# Fitting a nanobody to the strands of a DUF4625 domain

A protein face made of β-strands poses an awkward chemical problem. Greasy side chains lie right beside acids, amides and lysines, and a binder has to cover the first kind without cutting the others off from water or a hydrogen-bonding partner. Here that face belongs to a DUF4625 domain-containing protein from the Bacteroidota/Chlorobiota group, and the binder is a nanobody.

The target sequence, which may be one domain of the protein: MKKPLSFIFLFASLVFLAGCSEEERVFEITKTEVFPMLIDSTTQQWEINIPIIVKGYSENRDGEQYVRKVMFKVELITPDGKKADTFEELDTATEEESKPDTKMDVQFYVQPADSGEYTAKISITDEFTKKTITKDQKFKVR

The starting nanobody: QVQLQESGGGLVQAGGSLRLSCAASGSIDYRSTMGWYRQAPGKQREFVAISTSRYPHVAGSVKGRFTISRDNAKNTVYLQMNSLEPEDTAVYYCNVFVDFKKYWGQGTQVTVSA

Computed backbone of the complex, before any changes:
């Protein structure tokens, strides 16, 4: 008495785990503004606040957790095109839930040599995809 | 949303000392800069001190007399005021810039009598 052969036409539903679950995200700066403030007229010390909100960065899975790795870079450019200061900070975090956005409050404390129009050159890099988004914002100090 | 609570103001004789405290609560990051401003009657609010993630800075008019320090674990900034003079009489305000907004405390009165 011979056992029947089972034909197993199975293959792996595993093939489609990625394709249908990914939504296209727009990696963008959703809000930013420059707030220059004179804080010490004796020394001509200025506080420059540049809050930045970003969405659409990658979130990698680590078990049930969501990992982000977003580099925030801002260069202050003088009216004559020289680099006055640079802010650079990595926003790396592991969260229990997906987050729709992330933020960085960028601050500079500078003594500008000249009045005039400065440029904040913003560069945000998603370190998982290596995509970089940019925005320039002009402001004045006096 | 951030809330700031100042304490430590009061009446002191010239030459005396006071220590102001400002505790921050709510959505605040230890990287945020906290500082002190003051306003005397009939004058504009003026800078006193800041504590940044990199270094403290004090106004030239109080350099050598006032010192700012910070306890990041408590989100609290301190202003040590020594050798107080009647011209230091003002309401002292704590501040922080977070999330598109400069937050201010309600202020604490410092009065220096001759």
């Amino acid at each position: 008495m011979k056992k029947p052969l089972s034909f197993i036409f199975l293959f792996a539903s595993l093939v489609f785990l990625a394709g249908c679950s990914e939504e296209e995200r727009v990696f963008e700066i959703t809000k930013t503004e420059v707030f220059p403030m004179l804080i010490d007229s004796t020394t001509q010390q200025w506080e420059i606040n540049i809050p930045i909100i970003v969405k659409g960065y990658s979130e990698n899975r680590d078990g049930e957790q969501y990992v982000r790795k977003v580099m925030f870079k801002v260069e202050l450019i003088t009216p004559d095109g020289k680099k006055a200061d640079t802010f650079e900070e990595l926003d790396t975090a592991t969260e229990e839930e997906s987050k729709p956005d992330t933020k960085m409050d960028v601050q500079f404390y500078v003594q500008p040599a000249d009045s005039g129009e400065y440029t904040a050159k913003i560069s945000i890099t998603d370190e998982f995809t290596k995509k970089t988004i940019t925005k320039d914002q002009k402001f004045k100090v006096r | 949303q951030v809330q700031l609570q100042e304490s430590g103001g009061g009446l002191v004789q010239a030459g005396g000392s006071l220590r102001l405290s400002c505790a921050a609560s709510g959505s605040i990051d230890y990287r945020s800069t906290m500082g002190w401003y003051r306003q005397a009657p009939g004058k504009q609010r003026e800078f006193v001190a800041i504590s940044t993630s990199r270094y403290p800075h004090v106004a030239g008019s109080v350099k050598g007399r006032f010192t700012i320090s910070r306890d990041n674990a408590k989100n609290t900034v301190y202003l040590q005021m020594n050798s107080l003079e009647p011209e230091d009489t003002a309401v002292y305000y704590c501040n922080v810039f977070v999330d598109f907004k400069k937050y201010w405390g309600q202020g604490t009165q410092v009065t220096v009598s001759a």

Every structure and binding change here comes from calculation, with nothing measured at the bench. Residues are numbered sequentially along each chain, without an antibody numbering scheme. Each mutant is built on, and compared with, the working design, meaning the best one so far.

## CDR3 and the surrounding loops

What does F100A do in the nanobody's CDR3? Computed binding drops steeply. F100 lies against the target's K31, T32, E33, F35, P51 and I53, a patch of nonpolar side chains and the carbon-rich stems of polar ones. With alanine there, no reliable complex is predicted, probably because a methyl group leaves most of that patch uncovered. F100 stays.

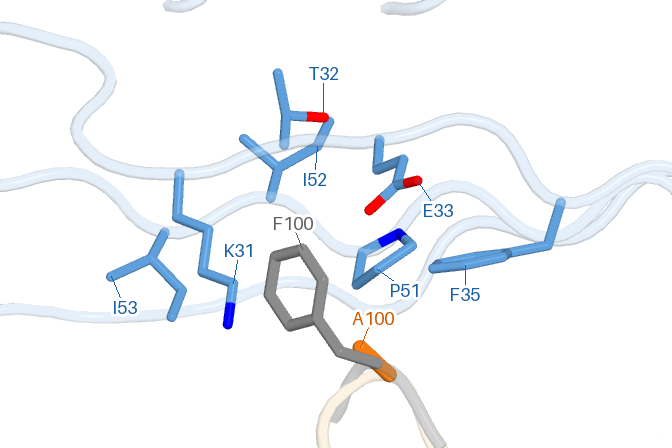
F100A beside target K31, E33, F35, P51 and I53, with the old side chain gray, the new one orange and the target's residues blue. Throughout, dashed lines are the polar contacts of just the one model drawn; some don't hold up in repeat predictions, and the text doesn't count them.

How does K102R, also in CDR3, fare? It is favored by the calculation and becomes the working design. The lysine rests against target M37 and forms a salt bridge with target E47, and arginine does both as well. Its broad, flat tip may fit this spot better, but the contacts themselves do not explain the gain.

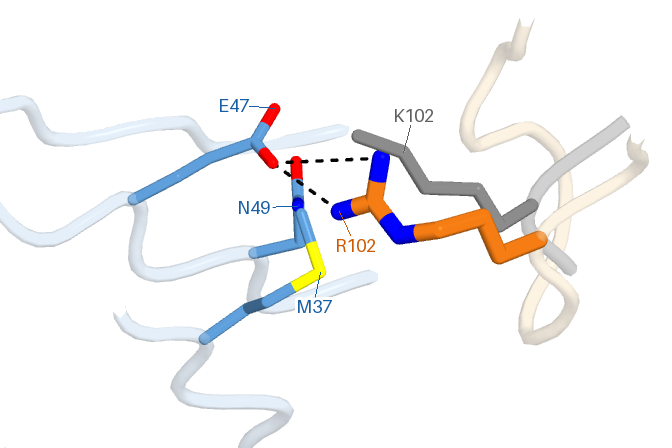
K102R with target M37, E47 and N49.

What happens when R31Y in CDR1, I50K in CDR2 and F100Q arrive together? The mutant ranks far lower and is dropped. Beforehand, binder R31 only grazes target E89 and M104, I50 leans on target Y109, and F100 covers its patch. Afterward, the placement of the nanobody is too uncertain to read. Given the alanine result, losing the F100 ring is a likely cause, though the three mutations cannot be separated.

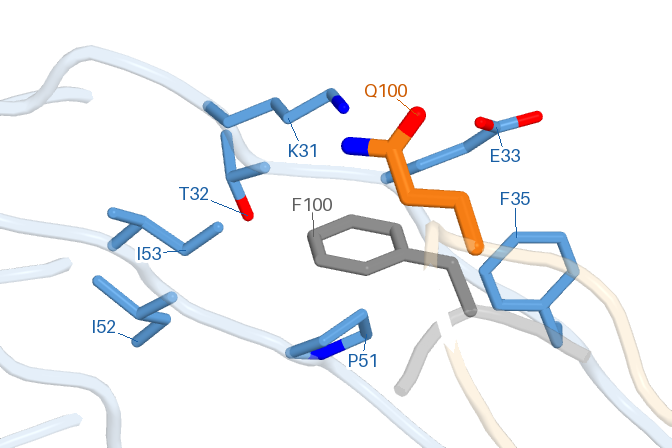
F100Q with target K31, E33, F35, P51 and I53.

And T33L, R54D and R102I, one in each binding loop? These are strongly disfavored by the calculation, so the working design stands. Binder T33 hydrogen-bonds to target Q107 and Y109, while R54 and R102 form salt bridges with target D85 and E47. The replacements can make none of those side-chain bonds, and D54 could put one acid next to another. No dependable binding mode emerges, and any of the three might be responsible.

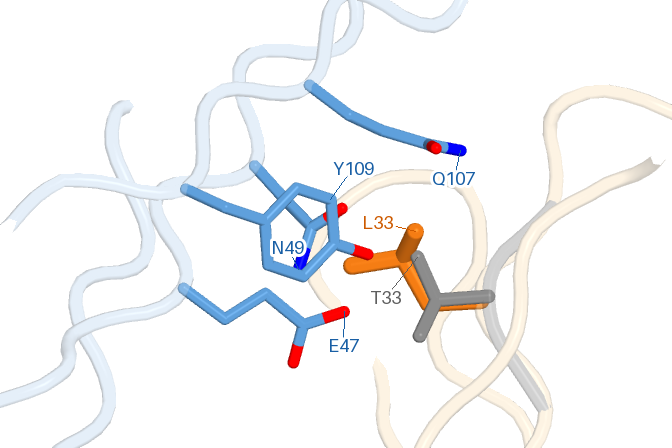
T33L, with the mutant laid onto the earlier design's pose, near target E47, N49, Q107 and Y109.

What about leucine in CDR3, through F100L? Computed binding goes down sharply, and phenylalanine is kept. Leucine is hydrophobic and fairly large, yet the model can no longer settle on a complex. Greasiness alone seems insufficient: the patch from target K31 to I53 appears to need the reach and flat face of a ring.

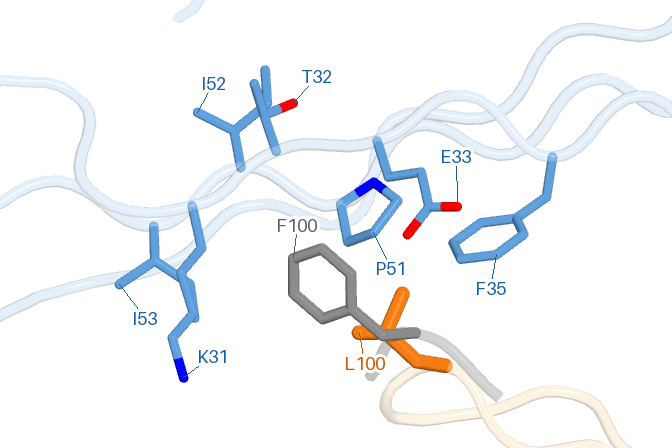
F100L with target K31, E33, F35, P51 and I53.

## The middle of the strand face

Does T33S in CDR1 make a difference? The ranking hardly moves, and the mutation is not carried forward. Serine keeps threonine's hydrogen bond to target Q107 but loses the one to Y109. Nearby, binder R31 settles against target E89, and binder S32 gains a hydrogen bond to target D105. These changes may offset one another, and threonine's methyl group looks dispensable.

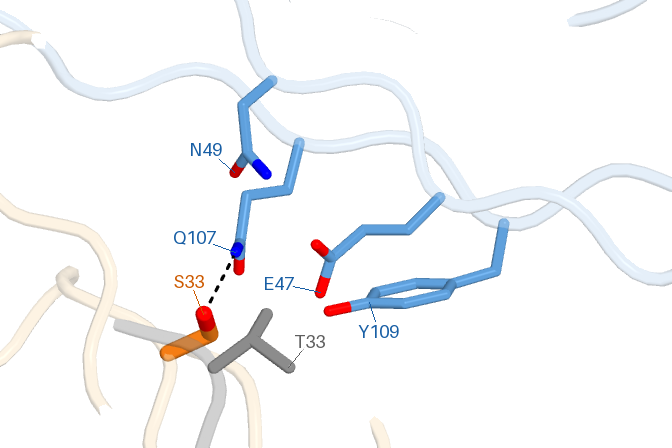
T33S with target E47, N49, Q107 and Y109.

How is F97V received in CDR3? It ranks far below the working design and is discarded. F97 lies against target F35, N49 and P51, sharing F35 and P51 with the binder's F100. With valine, the prediction offers no trustworthy arrangement of the two proteins. The short, branched side chain probably cannot span this surface, which suggests that the two phenylalanines form one hydrophobic anchor.

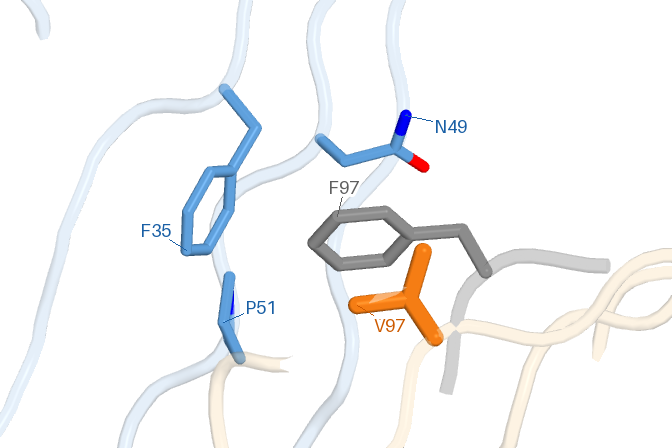
F97V with target F35, N49 and P51.

What comes of combining T33A, Y55I and F97K? Computed binding falls a long way, and none is kept. Alanine removes the hydroxyl that binder T33 offers to target Q107 and Y109. Isoleucine replaces a CDR2 tyrosine that only brushes Y109, and lysine puts a charge where F97 meets target F35 and P51. The complex becomes too uncertain to interpret. Losing F97 could be enough, as the valine mutant shows, but the others may contribute.

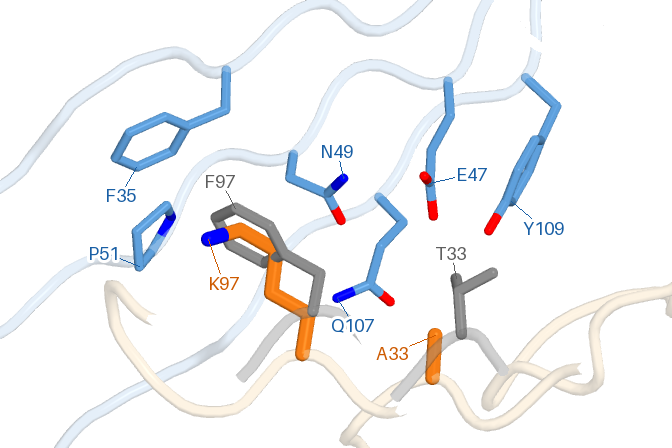
F97K and T33A with target F35, E47, N49, P51, Q107 and Y109.

## Along CDR1 and CDR2

What does R31S change in CDR1? Computed binding is essentially level, so arginine remains. In the working design it makes only glancing contact with target E89 and M104, and serine is just as loosely engaged with M104 and D105. Neither the length nor the charge of this side chain seems to contribute much.

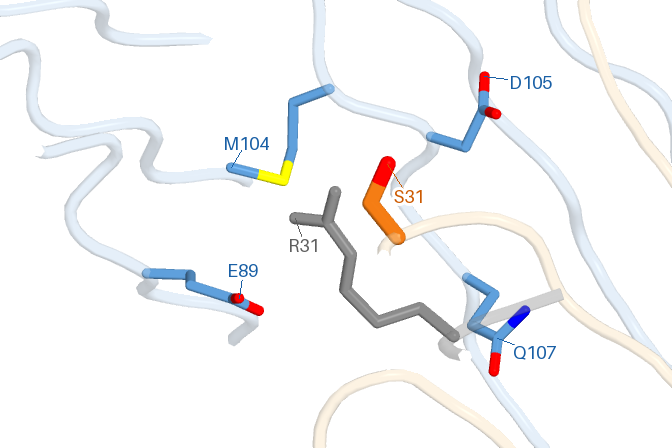
R31S with target E89, M104, D105 and Q107.

How does I50N play out in CDR2? The calculation shows no real preference, and isoleucine stays. Its nonpolar contact with target Y109 gives way to hydrogen bonds from asparagine to target E47 and Y109, while binder H57 gains one to target Q45. New hydrogen bonds need not be a net gain, since polar groups give up water to form them. That cost, along with the lost packing, may explain the tie.

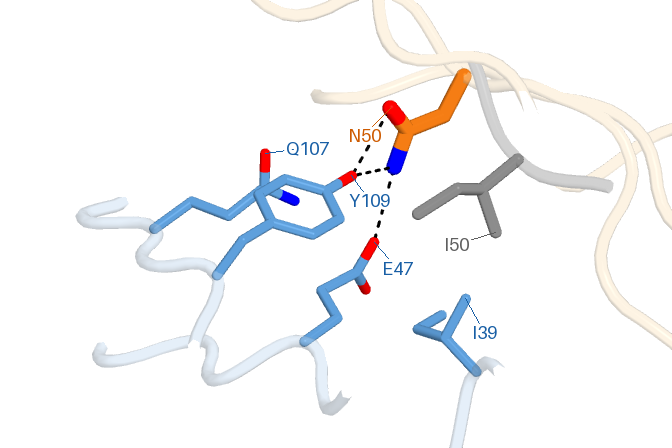
I50N with target I39, E47, Q107 and Y109.

What about a long, charged side chain in CDR1, with S32R? It ranks about the same and is not adopted. Binder S32 has no consistent partner on the target, whereas arginine reaches target D105, lies along it and forms a salt bridge. It also comes close to the positive charge of target K103, so attraction and repulsion may roughly cancel.

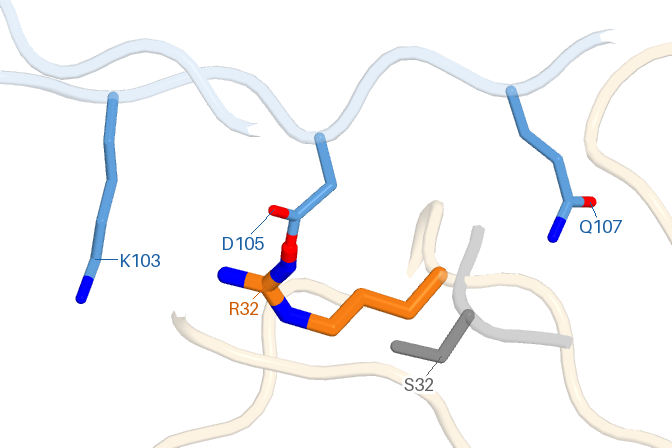
S32R with target K103, D105 and Q107.

And a small side chain at the same spot, with S32A? Again computed binding holds steady, and the working design is unchanged. Neither serine nor alanine keeps in regular contact with the target. At this stage the position appears tolerant of both size and charge.

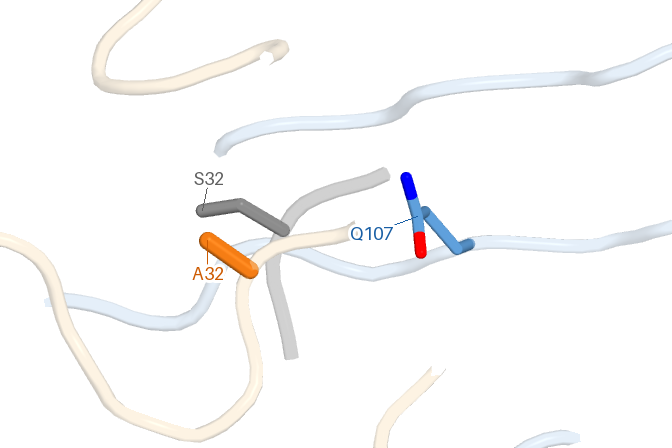
S32A near target Q107.

What is the effect of H57V in CDR2? Computed binding goes up by a large margin, and this mutant becomes the working design. Histidine only skims target Q45, but valine sits against target Y109, adding a compact nonpolar partner for that ring. Elsewhere, binder S32 gains a hydrogen bond to target D105, and binder R54 gains one to the backbone of target Q107. The benefit may therefore come from better seating of both loops as well as from valine's own contact.

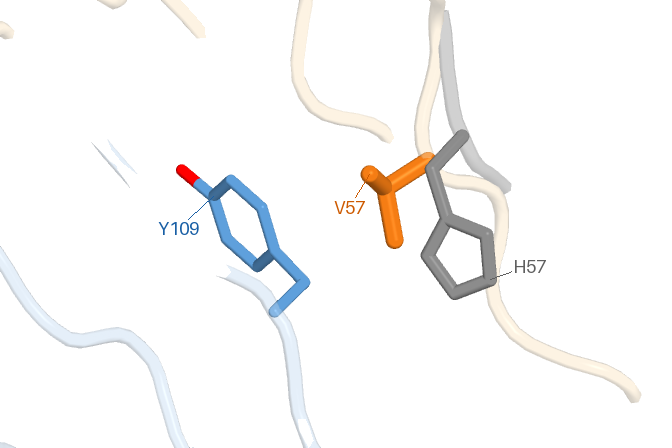
H57V beside target Y109, with the old binder laid onto the new pose.

How does T33S behave now that V57 is present? It makes little difference to the ranking and is left out. Serine preserves threonine's hydrogen bond to target Q107 and also nestles against that residue. Meanwhile, binder S32 loses its bond to target D105, and framework F47 of the nanobody loses contact with target D40. Once more the contacts shuffle without a clear net effect.

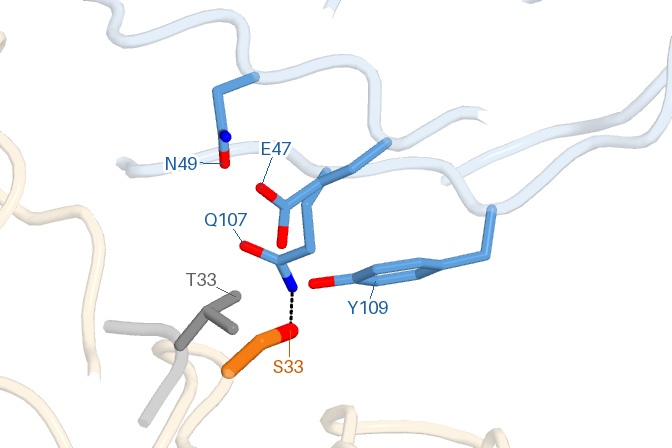
T33S with target E47, N49, Q107 and Y109.

What if T33S comes with S32N and Y55E? The trio ranks higher, and all three enter the working design. Binder N32 keeps the hydrogen bond to target D105. Binder S33 bonds to target Q107 through both backbone and side chain, and it now hydrogen-bonds to and rests against Y109. Y55 had only a faint contact with target D85, and E55 has no lasting partner.

Further away, binder V57 gains contact with target Q45, and binder D99 no longer sits close to the like charge of target D105. The contact between binder F47 and target D40 is lost, as is the bond from R54 to the Q107 backbone. A better polar fit is a plausible explanation, but no single mutation earns the credit, and T33S alone was neutral.

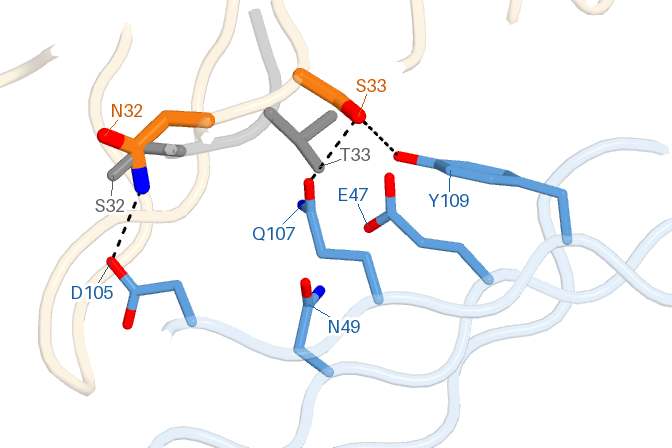
T33S and S32N with target E47, N49, D105, Q107 and Y109.

## Beside target M37 and E47

What does reversing a CDR3 charge with R102E do? Computed binding stays about where it was, and arginine is retained. Glutamate loses the salt bridge to target E47 but still lies against target M37, which binder F97 now touches too. The salt bridge is evidently not essential to the prediction in this background, perhaps because the added packing compensates. That also cautions against explaining the earlier K102R gain by charge alone.

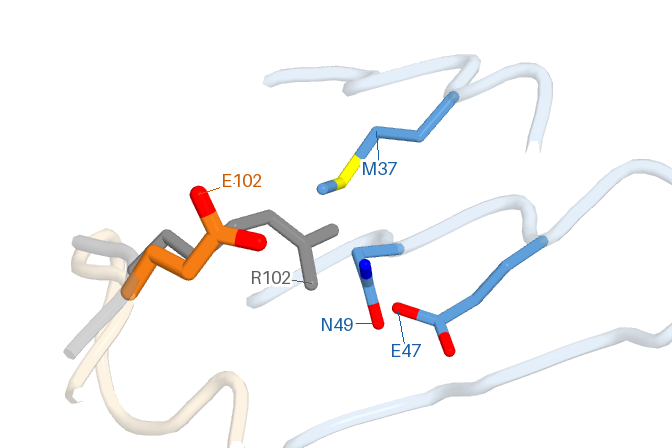
R102E with target M37, E47 and N49.

## The interface as a whole

The best design carries S32N, T33S, Y55E, H57V and K102R. It ranks far higher than the starting nanobody, and its interface is predicted with confidence.

Its sequence: QVQLQESGGGLVQAGGSLRLSCAASGSIDYRNSMGWYRQAPGKQREFVAISTSREPVVAGSVKGRFTISRDNAKNTVYLQMNSLEPEDTAVYYCNVFVDFKRYWGQGTQVTVSA

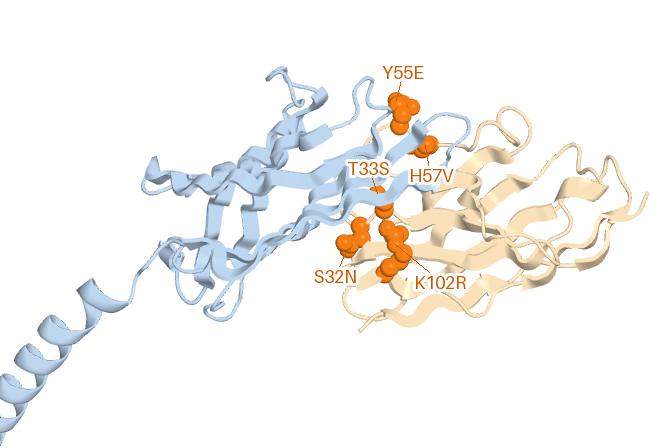
The whole final complex, with the target pale blue, the binder pale orange and the side chains that differ from the start shown as orange spheres.

Above all, the predictions favor aromatic rings at binder positions 97 and 100, covering the target surface around F35 and P51. Around target Y109 they favor a compact hydrophobic residue at binder position 57, where valine gives the largest single-mutation gain, while position 50 accepts either isoleucine or asparagine.

The polar contacts look more flexible. A small hydroxyl-bearing residue at binder position 33 suits target Q107, and the best design pairs binder N32 with target D105 and binder R54 with target D85, though neither pairing is shown to be necessary. At binder position 102, arginine is preferred over lysine, yet glutamate is tolerated later on, and all three contact target M37. Binder positions 31 and 32 accept the single substitutions tried.

The predictions argue most clearly against replacing either CDR3 phenylalanine with a smaller aliphatic side chain. They also give little reason to add hydrogen bonds or salt bridges for their own sake, especially where a positive charge reaching for target D105 must also approach K103.